Minibinder designs against a Kineosporia GAF domain-containing protein

The target was a GAF domain-containing protein from Kineosporia.

Target sequence: MCLRTAQRLNSPVALVSLVDEEGQALPGVFGLAEPWLTERWTPLTHSFCQHVVTSGAPFVVTNAHDDPLVAKNLAIMDLGVIAYAGVPLLSDGRVVGALCAIDHKPRVWTDEQVAELSVLSAEVSQQLGRLLRAN

Starting binder sequence: MKEEEEEEEEELLGGHSRLRVFAKKAIEQFKELVKENGIDEIDEDAMFLFLLKKLIKFMIKKRKKKQ

Every structure and outcome here was computed by comparing predicted complexes, and none was measured.

The first design combined L19P and L52F, which were expected to weaken the complex greatly. In the starting binder, Leu19 in helix 2 had rested against target Asp20, Ala25 and Trp41, and Leu52 in helix 3 against target Leu18, Pro27 and Leu128. The mutant could not be placed reliably on the target. Proline can disrupt a helix and phenylalanine may have crowded a snug site, but neither was tried alone. The starting binder remained the running best.

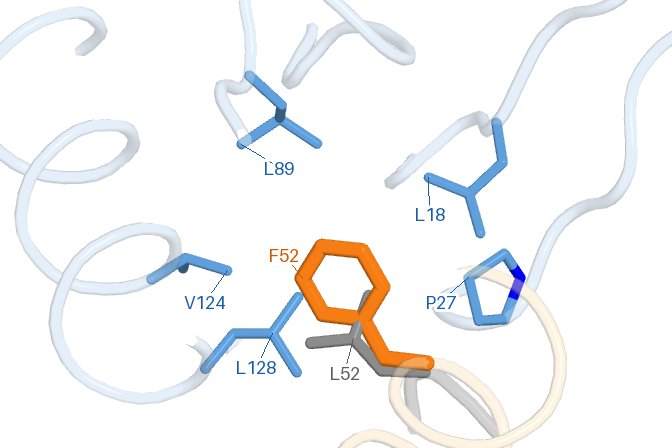
Binder mutation L52F near target Leu18, Pro27 and Leu128, with the old side chain in gray, the new one in orange and target residues in blue. Dashes in these pictures mark polar contacts in a single prediction; the description keeps to bonds found in a majority of the models.

The binder with K53Q was predicted to be comparable to the running best. Lys53 in helix 3 had lain against target Leu131 and hydrogen-bonded to the backbone of target Asn135. Glutamine kept only the Leu131 contact, suggesting that the bond to the target's last residue added little. The mutation was not kept.

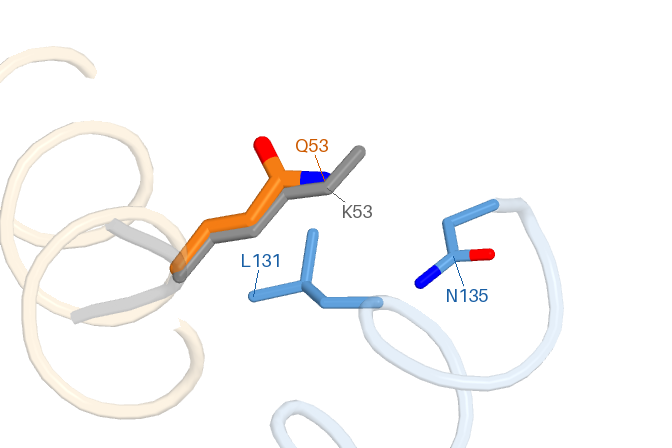
K53Q near target Leu131 and Asn135.

With I56L and M59N applied to helix 3, modelled binding went down sharply. Binder Ile56 had sat among target Ser91, Val96, Leu128 and Leu132, while Met59 had touched target Leu18. No dependable pose emerged. The change of shape at position 56 or the polar amide beside a target leucine could have been responsible, and both were dropped.

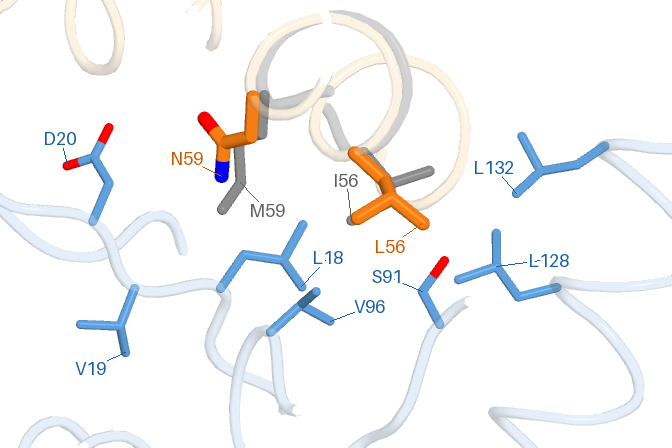
I56L and M59N near target Leu18, Ser91, Val96, Leu128 and Leu132.

For L55R, the predicted binding verdict was much worse. Binder Leu55 in helix 3 had covered target Ala25 and Pro27, and with arginine the binding position became uncertain. A long, charged side chain probably suited this nonpolar surface poorly, and leucine stayed.

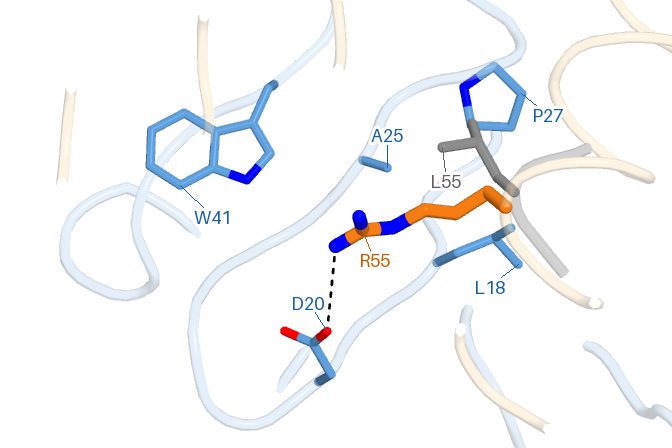
L55R near target Leu18, Ala25 and Pro27.

A23V was predicted to leave the binder holding the target more tightly. Ala23 in helix 2 had only grazed target Arg40, whereas valine reached target Ala25, Arg40 and Trp41. Binder Met47 also gained contact with Arg40, and binder Leu55 with target Leu18. The extra methyl groups plausibly filled spare room between the proteins. This design became the running best.

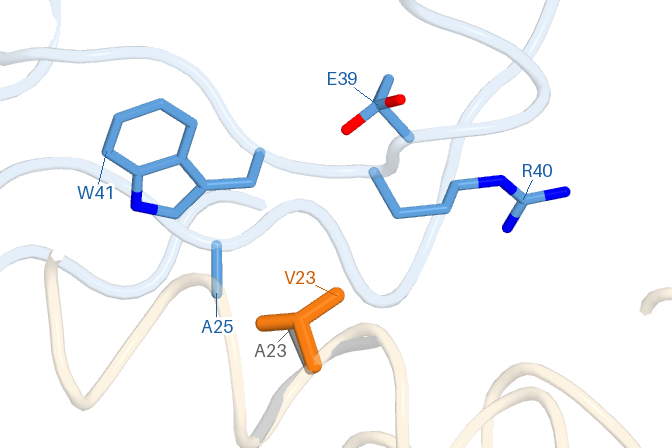
A23V near target Ala25, Arg40 and Trp41.

When D45Q and L52I were introduced into the running best, computed binding held steady. Binder Gln45, early in helix 3, bonded to the backbone of target Met1 as aspartate had, so that hydrogen bond did not seem to need a charge. Ile52 kept target Pro27 and Leu128 but lost Leu18, which binder Ile56 picked up, perhaps in compensation. Neither mutation was retained.

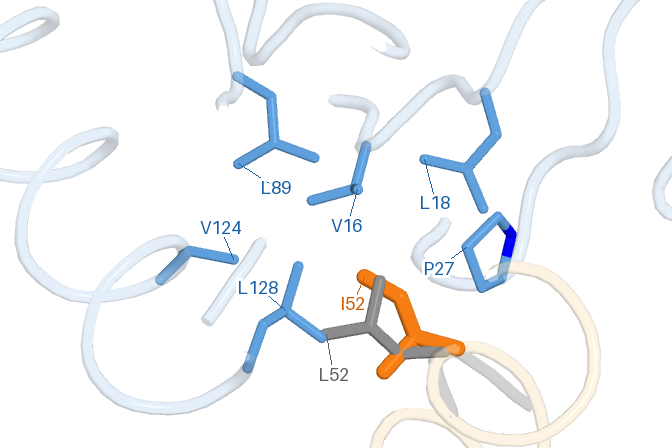
L52I near target Leu18, Pro27 and Leu128.

L52I together with K62S was expected to leave the complex essentially unchanged. Target Leu18 again traded binder residue 52 for Ile56. Lys62, late in helix 3, had formed salt bridges with target Asp20, Glu21 and Glu22, while serine made no lasting contact. Exposed salt bridges compete with water, which may explain the small effect. The pair was set aside.

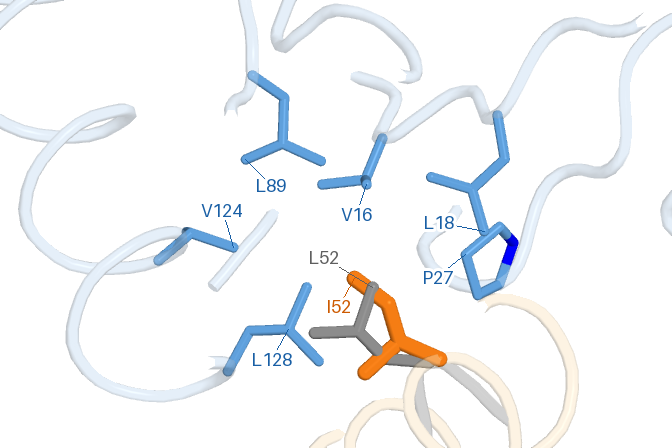
L52I near target Val16, Leu18, Pro27 and Leu128.

The binder with I56E was a weaker predicted hit than the running best. Glutamate hydrogen-bonded to target Ser91 and still touched Leu128 and Leu132, but lost isoleucine's contact with Val96. Elsewhere, binder Leu52 left target Leu18, and binder Ile60 replaced Lys57 against target Leu132. In this setting the new bond apparently did not make up for the looser packing, and Ile56 stayed.

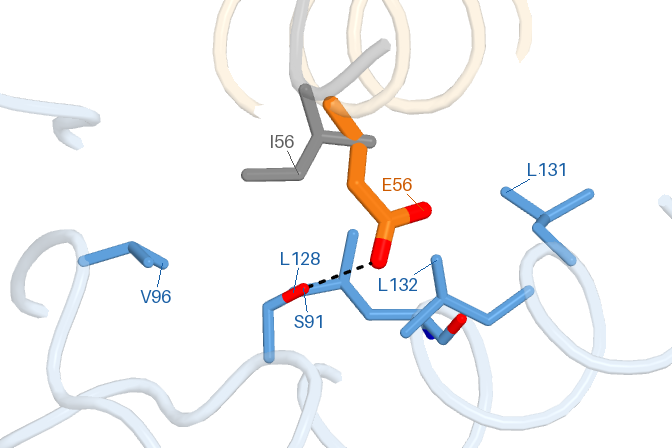
I56E near target Ser91, Val96, Leu128 and Leu132.

With L51A and K66Y applied, predicted binding stayed flat. Alanine in helix 3 still touched target Pro27, as leucine had. Lys66, near the binder's end, had only brushed target Glu21, and tyrosine found no steady partner. Binder Leu52 lost Pro27 and Met47 lost target Arg40, while binder Lys24 gained a salt bridge to target Glu39. These and other shifts may have cancelled out. Neither mutation was carried forward.

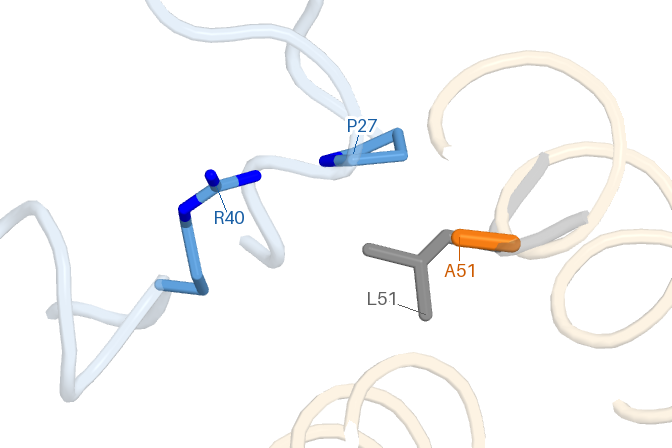
L51A near target Pro27 and Arg40.

For R20Q with M47I, the computed verdict on binding was steady. Binder Arg20 in helix 2 had paired with target Glu39 and leaned on Trp41, and glutamine kept only the Trp41 contact. Ile47 in helix 3 met target Arg40 as methionine had. The salt bridge therefore looked dispensable here. The running best still carried A23V alone.

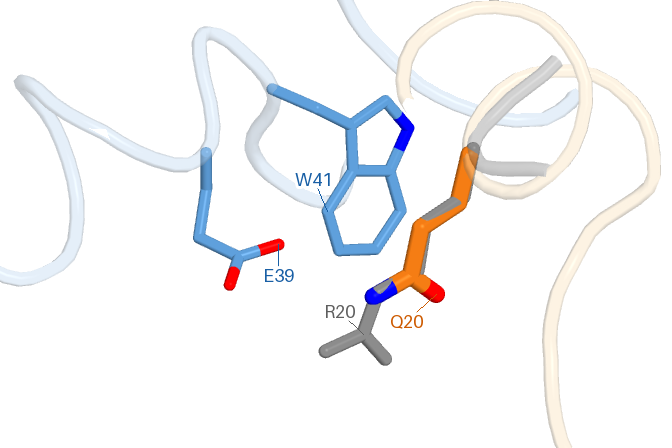
R20Q near target Glu39 and Trp41.

K2F and M47Y together were predicted to tighten binding. Neither lysine nor phenylalanine at position 2, in the binder's opening loop, made steady target contact. Tyr47 took methionine's place against target Arg40, and an aromatic ring can offer arginine a broad, favorable surface. Binder Leu19 also gained target Gly23, Lys53 bonded to target Asn135 and Ile60 reached target Leu132, although Leu55 lost target Leu18. Tyrosine was the likelier contributor but was not tested separately. Both mutations joined A23V in the running best.

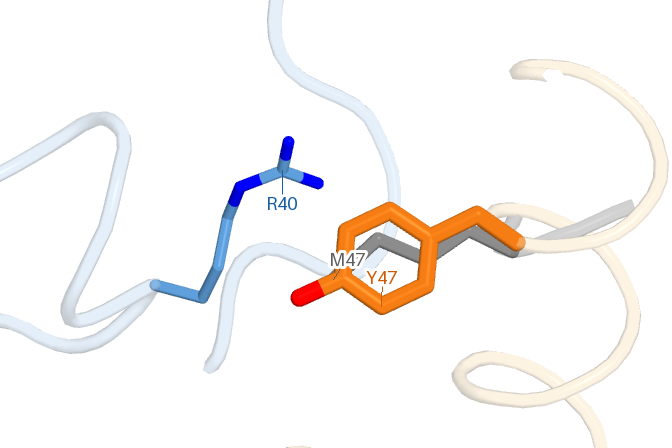
M47Y near target Arg40.

When K62V was introduced, modelled binding held level. The salt bridges to target Asp20, Glu21 and Glu22 disappeared, and valine made no stable contact in their place. As with serine earlier, the binder seemed able to spare this charge. Lys62 was nevertheless retained.

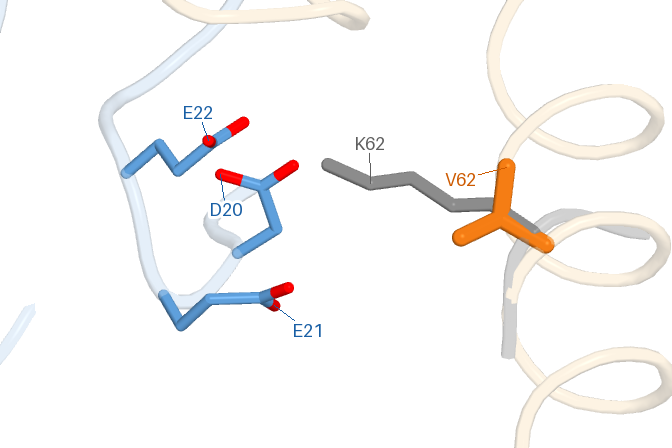
K62V near target Asp20, Glu21 and Glu22.

R18S with I56E was expected to weaken the complex. Binder Arg18 in helix 2 had made a backbone hydrogen bond to target Glu22, which serine scarcely reached, and binder Ser17 lost its Glu22 contact too. Glu56 again bonded to target Ser91 and gave up Val96, while target Leu18 exchanged binder Leu52 for Leu55. The resemblance to I56E alone suggested a similar packing cost, leaving the share of R18S unclear. Both were discarded.

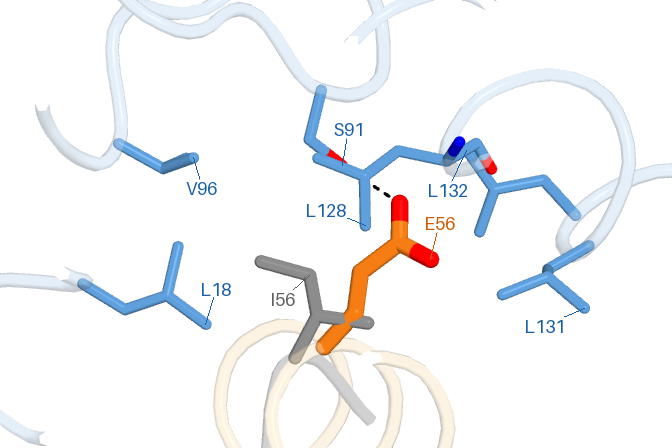
I56E near target Leu18, Ser91, Val96, Leu128 and Leu132.

The binder with K25E was a comparable hit to the running best in the prediction. Position 25 in helix 2 had no steady target contact with either residue, which probably explained why reversing its charge mattered so little. The mutation was not adopted.

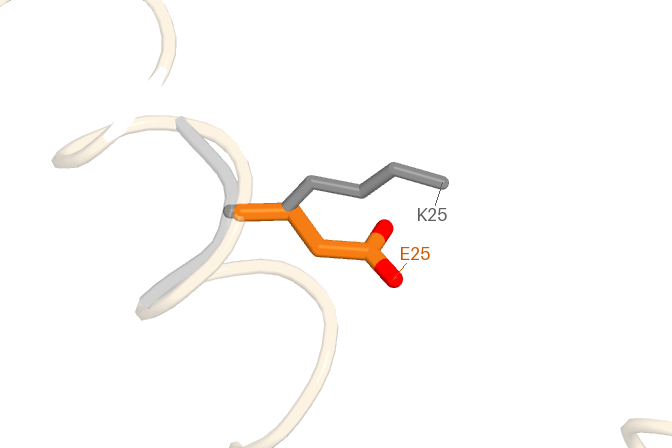
K25E, with no target residue close enough to be drawn.

With R20T and K62Y applied, computed binding fell steeply. Binder Thr20 kept target Trp41 but lost the salt bridge to Glu39, and Tyr62 made no lasting contact with the target's acidic Asp20, Glu21 and Glu22. Binder Met59 also lost target Asp20, and Ile60 lost target Leu132. Earlier designs had tolerated removing either charge, so the cause may have been losing both at once, or these particular replacements. The contacts did not settle it, and the running best stood.

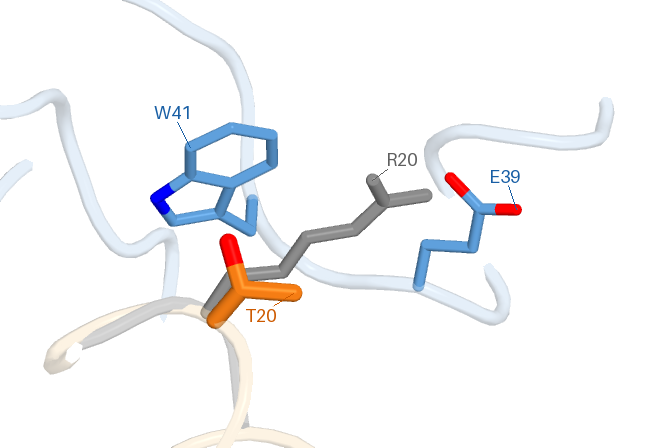
R20T near target Glu39 and Trp41.

For D45E, the predicted verdict was no real change in binding. The longer acid kept the hydrogen bond to the backbone of target Met1, suggesting that this binder position tolerated different lengths. Binder Lys53 lost its bond to target Asn135 without evident cost. Asp45 stayed.

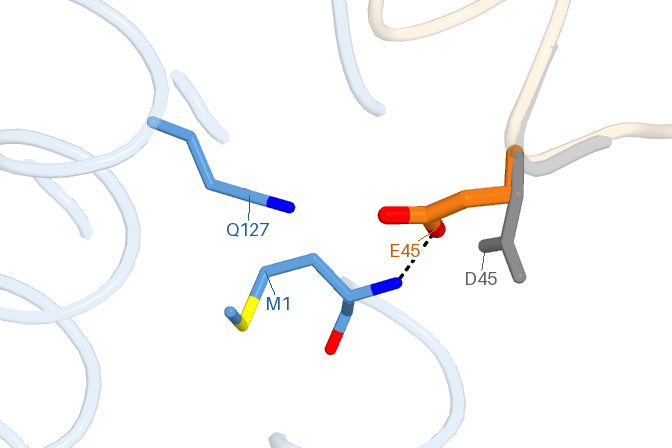
D45E near target Met1 and Gln127.

E5M was predicted to leave binding about as tight as before. Position 5 in helix 1 had no regular target contact as glutamate or methionine, so the added nonpolar surface presumably had nothing to engage. The mutation was not taken up.

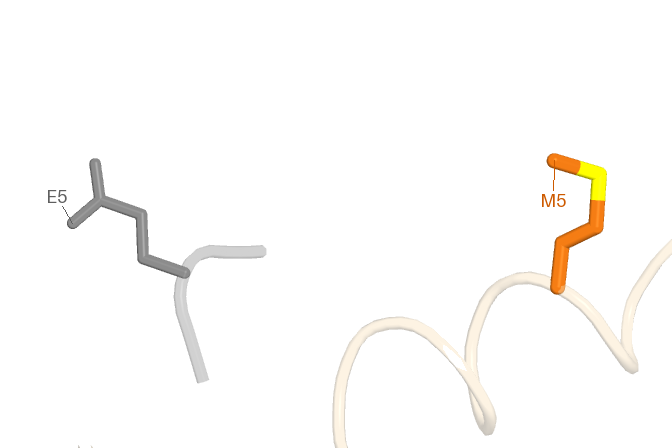
E5M, with the old binder laid onto the new pose and no target residue close enough to be drawn.

When L55V and I56E were introduced together, predicted binding improved. Binder residue 55 shifted from target Ala25 and Pro27 to Leu18 and Ala25. Glu56 bonded to target Ser91 and this time kept Val96 as well as Leu128 and Leu132. Binder Leu49 gained contact with target Leu131, and Lys53 bonded to that residue's backbone in place of Asn135. The shorter valine may have let helix 3 settle so that glutamate could bond without sacrificing packing, though L55V was never tried alone. Both mutations entered the running best.

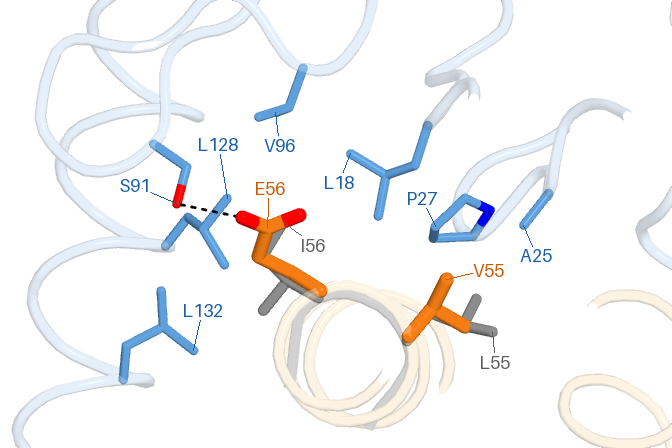
L55V and I56E near target Leu18, Ala25, Pro27, Ser91, Val96, Leu128 and Leu132.

D45E with K54T was expected to leave the complex much as it was. Binder Asp45 now only skimmed target Met1, and glutamate restored the bond to its backbone. Position 54 in helix 3 stayed clear of the target, while binder Val55 lost target Ala25. The restored bond brought no apparent net gain, and neither mutation was kept.

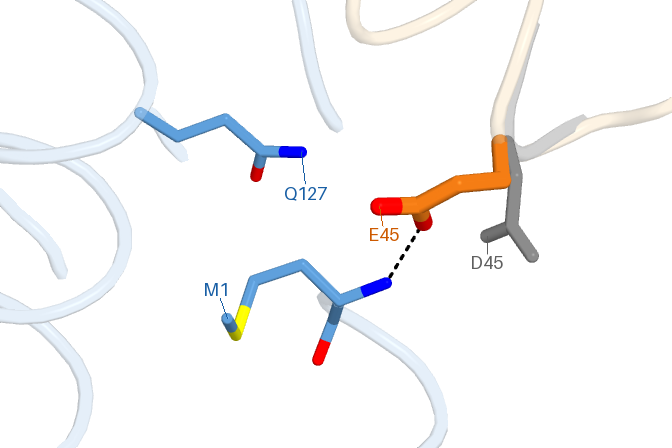
D45E near target Met1 and Gln127.

The best design overall carried K2F, A23V, M47Y, L55V and I56E. It had a confidently modelled interface and was predicted to bind far better than the starting binder.

Final binder sequence: MFEEEEEEEEELLGGHSRLRVFVKKAIEQFKELVKENGIDEIDEDAYFLFLLKKVEKFMIKKRKKKQ

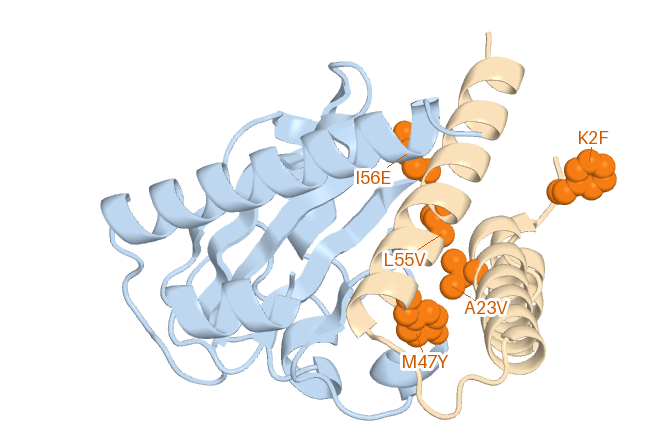
The whole final complex, with the target in pale blue, the binder in pale orange and the side chains that differ from the start as orange spheres.

For this target, the predictions favored close nonpolar packing along binder helix 3. Phe48, never varied, lay against target Met1, Val16, Pro27, Gly28 and Val124. Leucine or isoleucine suited position 52 by target Pro27 and Leu128, and nonpolar Val55 and Met59 covered target Leu18. At position 56, by target Ser91 and Val96, glutamate was favored only alongside Val55, and otherwise isoleucine did better. Around target Ala25, Arg40 and Trp41, the favored binder had Leu19, a valine at 23 and a tyrosine at 47, the last gained together with K2F.

Binder positions 5, 25, 45 and 53 tolerated the changes tried, and the charge at either 20 or 62 could be spared. The predictions argued against arginine at 55, glutamate at 56 beside Leu55, and the pairs L19P with L52F, I56L with M59N, and R20T with K62Y.